Side-chain edits in a minibinder against a STAS domain-containing protein

The starting design is a helical minibinder of 73 residues, modelled with its third and fourth helices against a mostly helical patch of its target, a STAS domain-containing protein from Streptomycetaceae.

Target sequence: MISQSVSVTGRCGACGGVLTRNAGQRIDQDEVRWDAETTCGSCPATTRAGSHEPPTPTPEEIRQLLLQEHGPAHLTLTDGTANLISVTRALSRAHGLSLGEARTLSAELRTTGLTGTLVEMEHLATTLRARDVPVTVTPTHPA

Starting design: SPAAARRRRARRTPEFQRALRAFYRSSAREPLMRGVRTDFELLGVLEDFFERIPGFPPDTQFDLLEYLLEGLN

Modelled complex:
């Protein structure tokens, strides 16, 4: 299972105790899913949130926490000669995109590559490879 | 090849034929006739076309794109 998580601390608005927020993304049943749990060290309260059915997009706050903690991943075409039409169709099907939206993403993928969390990039890579588009995911933190 | 056979079958569908006919009756074909040079340029032509004439599913749009790209060469 491909996953990333991050833990951050804050202050509880109710009691002033230390809040711990644990947030993450994972690939589960071929979907990007997210969860978050906030626990106060002084109160018994626990707040949980996450993807439901159907999966919801990861909140931008959580994405940024993951990116800050782990760095982004970079998705590139392994083969620069890949058929642009096939790439664009695969992107359209992967994310339910219009022709124009898919065209924009395919141009990025072909030139600079796409950037996101490791979980997002690995999920997109799996989808593209299943449609015969060879891609490489490179994490920002190699060695 | 199996891929070519699948493309030929898609091109016989009434939905593809309607898209092709609508394209050639529209002004969107004019850039194609004047020498669109790249697949990315053709994508742009079809993006503009399908924005003006909505209602075609994405697979039909891509089937038309593949057809027209073959005709460029």
């Amino acid at each position: 299972m491909i996953s990333q998580s991050v833990s951050v601390t804050g202050r509880c608005g109710a009691c002033g105790g230390v809040l711990t927020r644990n947030a993450g993304q994972r690939i589960d049943q071929d979907e990007v899913r997210w969860d978050a749990e906030t626990t106060c060290g002084s109160c018994p309260a626990t707040t949980r949130a996450g993807s439901h059915e159907p999966p919801t997009p990861t909140p931008e706050e959580i994405r940024q926490l993951l990116l800050q903690e782990h760095g982004p991943a970079h998705l590139t075409l392994t083969d620069g000669t890949a058929n642009l039409i096939s790439v664009t169709r695969a992107l359209s099907r992967a994310h339910g995109l219009s022709l124009g939206e898919a065209r924009t993403l395919s141009a990025e993928l072909r030139t600079t590559g796409l950037t996101g969390t490791l979980v997002e990039m690995e999920h997109l890579a799996t989808t593209l490879r299943a449609r015969d588009v060879p891609v490489t995911v490179t994490p920002t933190h190699p060695a | 090849s199996p891929a070519a056979a699948r493309r030929r079958r898609a091109r016989r569908t009434p939905e593809f034929q309607r898209a092709l006919r609508a394209f050639y009756r529209s002004s969107a074909r004019e850039p194609l006739m004047r020498g669109v040079r790249t697949d990315f340029e053709l994508l742009g032509v079809l993006e503009d076309f399908f924005e003006r004439i909505p209602g075609f599913p994405p697979d039909t749009q891509f089937d038309l794109l593949e057809y027209l790209l073959e005709g460029l060469n």

All structures are computed, and the effect of each edit is inferred from those predictions rather than measured.

From binder helix 3, D39, F40 and L43 gather around target L84, while D39 and E47 form salt bridges with target R110 and R103, respectively. From helix 4, F62 lies among target T88, R89, S92 and L99, and L65, E66 and L69 cover target I85. Binder D59, D63 and E66 pair with target R89, and D59 also with R93. Each edit is made on the best design so far, called the working design, and judged against it.

Think of P58I, in helix 4, as a predicted upgrade to binding. Proline only grazes target S92, whereas isoleucine rests against target S98 and L99. A branched hydrocarbon suits a leucine neighbour, so added nonpolar burial is a likely reason. The working design now carries I58.

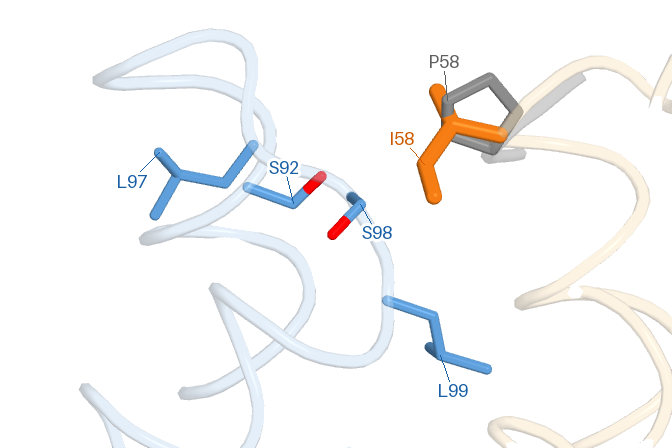
P58I beside target S92, L97, S98 and L99, with the old side chain gray, the new one orange and target residues blue. Here and below, any dashes link polar atoms that lie close in one sampled model; the text follows the consensus of the predictions, so the two can differ.

The Q61L form of the binder is predicted to grip the target about as tightly as the working design. Glutamine at this helix 4 position hardly reaches target L99, and leucine finds no lasting partner. Elsewhere, binder D39 gains polar contacts and L43 meets target T88, but L43 and I58 lose target L99. These changes may cancel, and Q61 stays.

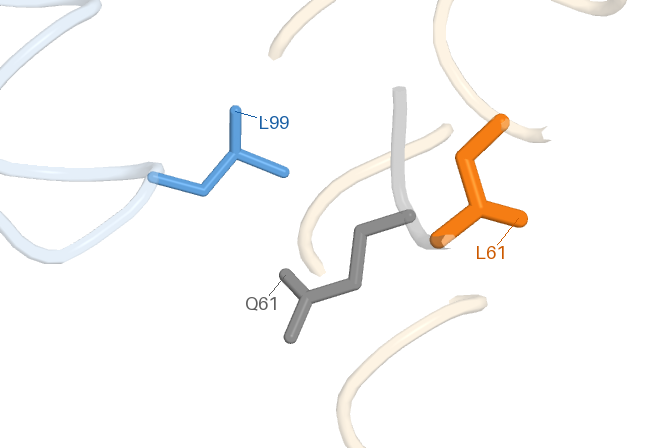
Q61L near target L99.

It would seem that F62W leaves predicted affinity far lower. Phenylalanine fits among target T88, R89, S92 and L99, but with tryptophan the binder cannot be placed reliably. The larger ring may be too bulky, although there are no dependable contacts to confirm this. The edit is dropped.

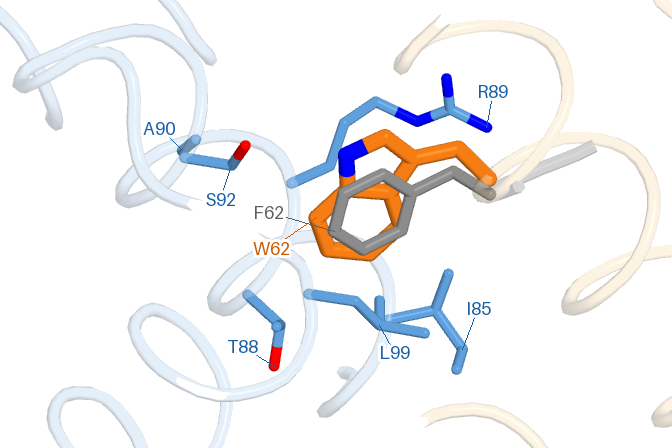
F62W laid onto the earlier pose, with target I85, T88, R89, A90, S92 and L99.

For F62S, the affinity forecast is a steep decline from the working design. A small hydroxyl side chain replaces the ring, and no trustworthy binding arrangement emerges. Serine presumably leaves bare much of the surface that phenylalanine covers, and it is not kept.

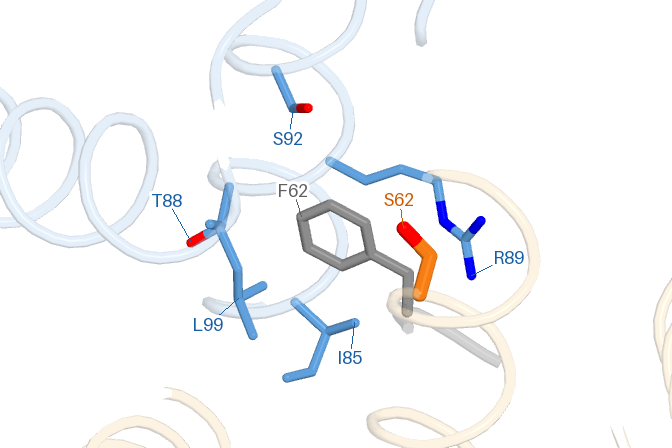
F62S overlaid on the earlier pose, with target I85, T88, R89, S92 and L99.

Think of F62E as a large downgrade to modelled binding. Glutamate could in principle pair with target R89, yet the binder's position becomes uncertain. A carboxylate is probably a poor substitute for a ring against target T88 and L99, since burying a charge is costly. F62 remains.

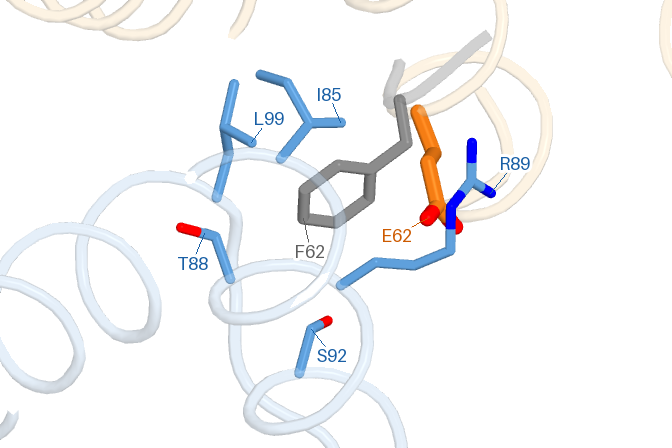
F62E superimposed on the earlier pose, with target I85, T88, R89, S92 and L99.

The F50W form of the binder is expected to grip the target less tightly. In helix 3, phenylalanine just brushes target L99, and tryptophan holds no consistent target contact. So small a change in contacts does not explain the loss, though the larger ring might disturb the binder's own packing. The working design keeps F50.

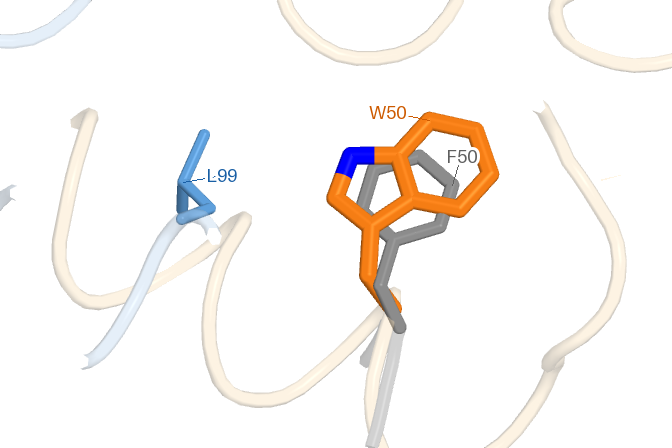
F50W near target L99.

It would seem that F62T leaves computed affinity much lower. Threonine offers a methyl group and a hydroxyl, but is probably too short to span target T88, R89, S92 and L99 as the ring does. The model reaches no firm placement for this design, which is set aside.

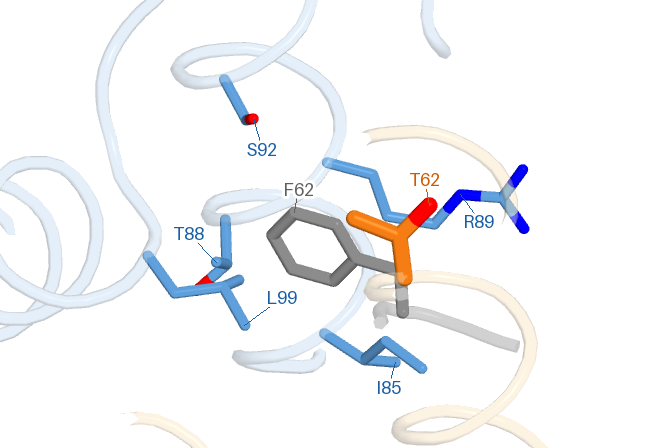
F62T among target I85, T88, R89, S92 and L99.

With F62D, predicted affinity falls far below that of the working design. The way the binder docks is again unresolved. Aspartate likely combines the drawbacks of small size and a charge in a partly nonpolar site, and the edit is discarded.

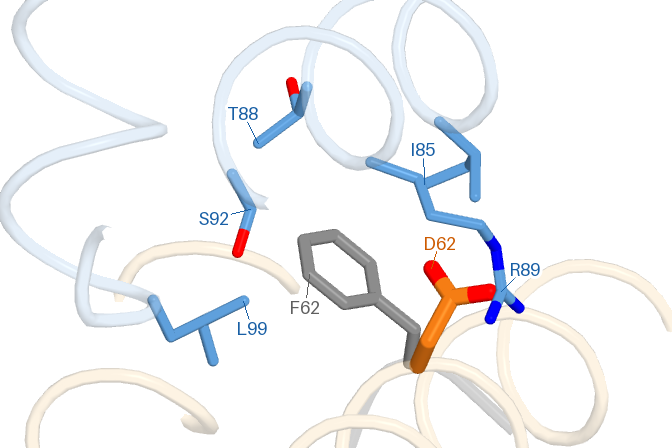
F62D laid onto the earlier pose, with target I85, T88, R89, S92 and L99.

Think of E47A, in helix 3, as an upgrade to predicted binding. Glutamate lies against target G100 and forms a salt bridge with R103, whereas alanine touches target L99. Binder L43 also gains target T88, while D59 and D63 lose their bridges to target R89. Closer nonpolar packing appears to be worth more here than these ion pairs, which must compete with water. A47 joins I58 in the working design.

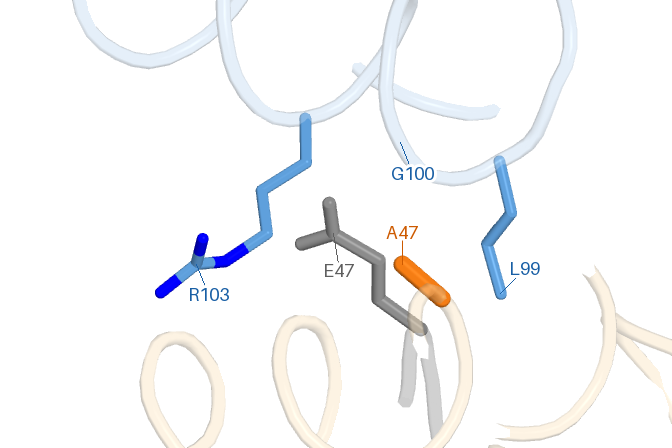
E47A beside target L99, G100 and R103.

The F62D form of this updated binder is predicted to grip the target far less tightly. This time aspartate forms a salt bridge with target R89, in place of the ring's broad packing. The binder shifts, bringing Q61 to target L99 and L65 to R89, while D39 and L43 leave target L84 and F40 loses a backbone hydrogen bond to R103. The new ion pair apparently cannot repay the lost packing, so F62 is retained.

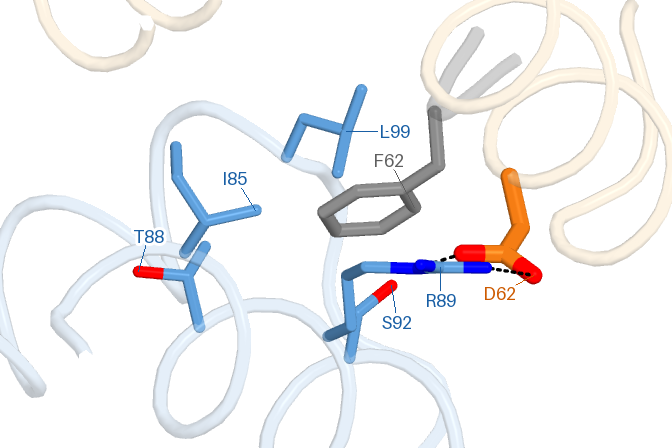
F62D among target I85, T88, R89, S92 and L99.

It would seem that I58N leaves modelled affinity lower. Asparagine trades isoleucine's contact with target L99 for hydrogen bonds to target S92 and the L97 backbone, and binder D59 and D63 regain target R89. Polar groups must shed water to make such bonds, which may be why the nonpolar contact serves better. I58 stays.

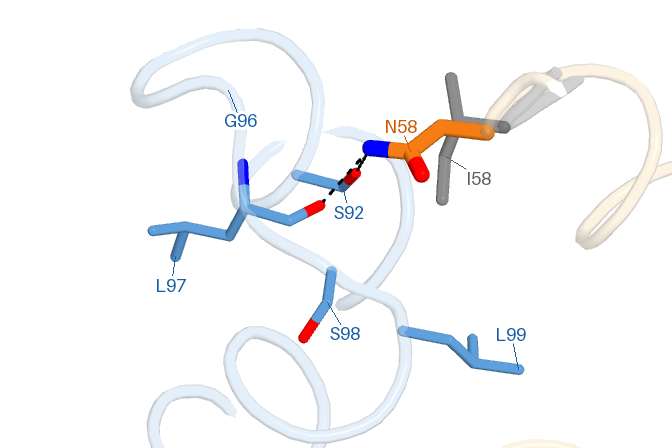
I58N beside target S92, G96, L97, S98 and L99.

For L65A, in helix 4, the affinity forecast is an improvement over the working design. Alanine touches target I85 as leucine does, and binder D59 and D63 recover their salt bridges with target R89. The smaller side chain may let the helix settle more comfortably against the target. A65 is carried forward with A47 and I58.

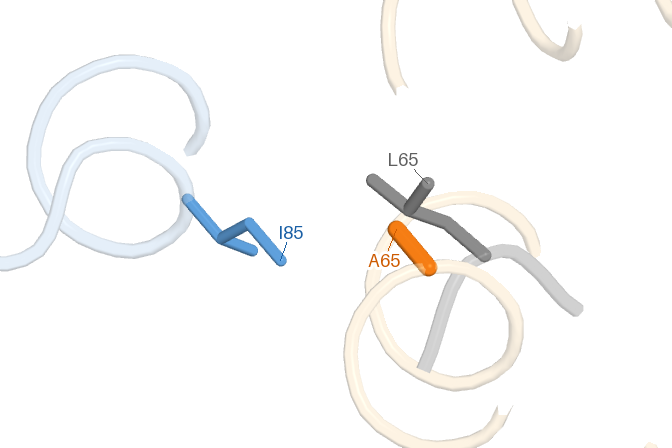
L65A beside target I85.

Think of G44R, in helix 3, as a neutral edit for predicted binding. Glycine scarcely meets target R103, while arginine lies against it and brings like charges together. Added packing and repulsion plausibly offset each other, and G44 is kept.

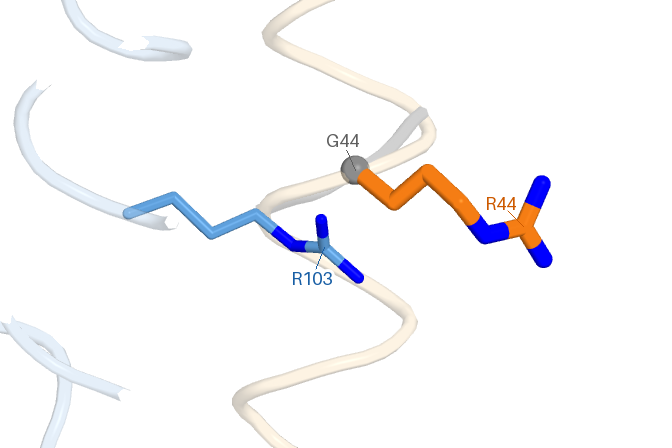
G44R beside target R103.

The E66D form of the binder is computed to hold the target about as tightly. The shorter acid in helix 4 keeps the salt bridge with target R89 but no longer reaches I85. Binder D59 loses its bridge to R89, while D39 and F62 gain hydrogen bonds involving backbone atoms. Either acid seems adequate, and E66 remains.

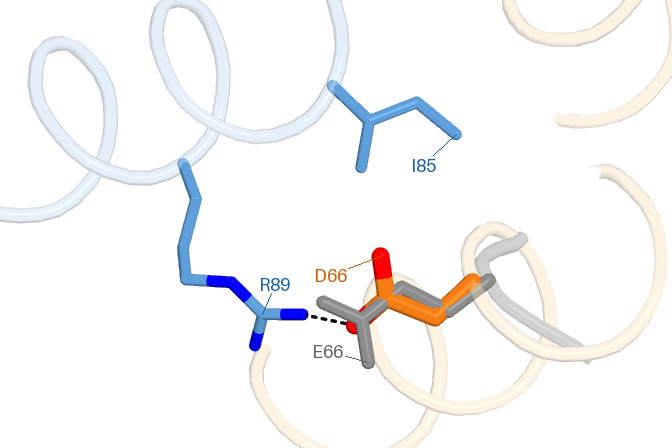
E66D beside target I85 and R89.

It would seem that L46W leaves predicted affinity about where it was. Both side chains only skim target L99 from helix 3. Binder F50 gains contact with L99, but D39 loses its packing against target L84 and A65 against I85. The extra bulk seems to add little at this peripheral position and is not adopted.

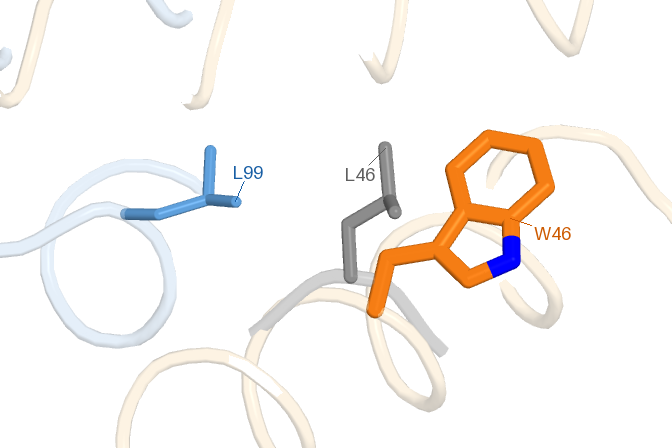
L46W near target L99.

With F50Y, expected affinity shows no real departure from the working design. Tyrosine makes fuller contact with target L99 than phenylalanine does, without evident benefit. Taken with F50W, this suggests that a single ring fits here better than a fused one. The working design is unchanged.

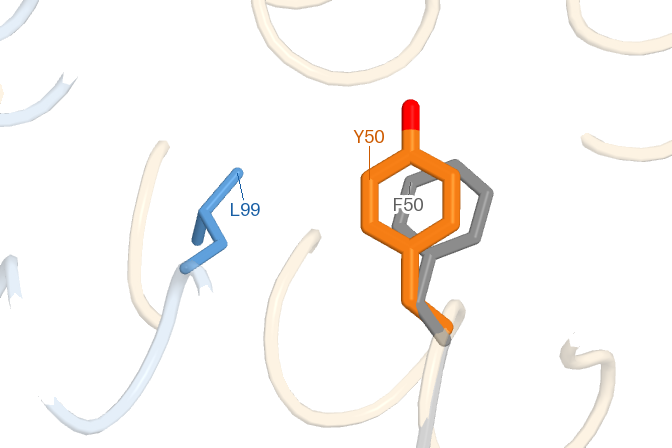
F50Y beside target L99.

The best design overall combines E47A, P58I and L65A. It is predicted to bind far better than the starting design, and its interface is modelled with confidence.

Final design: SPAAARRRRARRTPEFQRALRAFYRSSAREPLMRGVRTDFELLGVLADFFERIPGFPIDTQFDLAEYLLEGLN

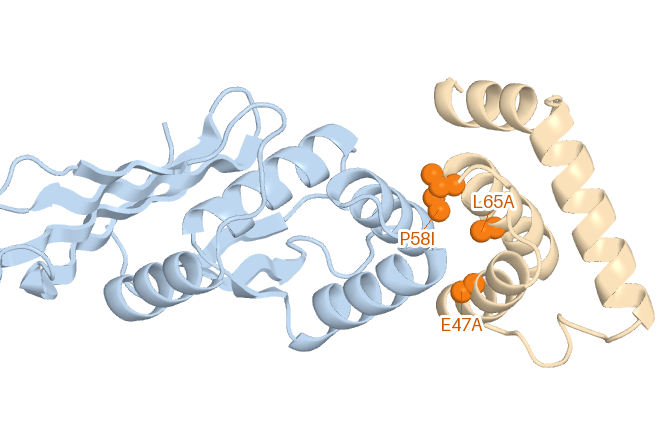
The final complex, with the target pale blue, the binder pale orange and the side chains changed by E47A, P58I and L65A as orange spheres.

The predictions favor a binder that covers target L84, I85 and L99 with well-fitted nonpolar side chains. Binder position 62 calls for phenylalanine, which far outperforms every larger, smaller or charged replacement tried. Isoleucine is preferred at 58 and alanine at 47, both against target L99, and alanine at 65 against target I85. Binder D39, F40, L43 and L69 complete the packing, while D59, D63 and E66 offer acids to target R89, with D59 also reaching R93. Of these supporting positions only 66 is varied, and it accepts either acid.

The predictions argue against tryptophan at binder position 50, and against giving up nonpolar packing at 58 or 62 for a hydrogen bond or salt bridge. They show no reward for arginine at 44, tryptophan at 46, tyrosine at 50 or leucine at 61, all positions at the fringe of the interface.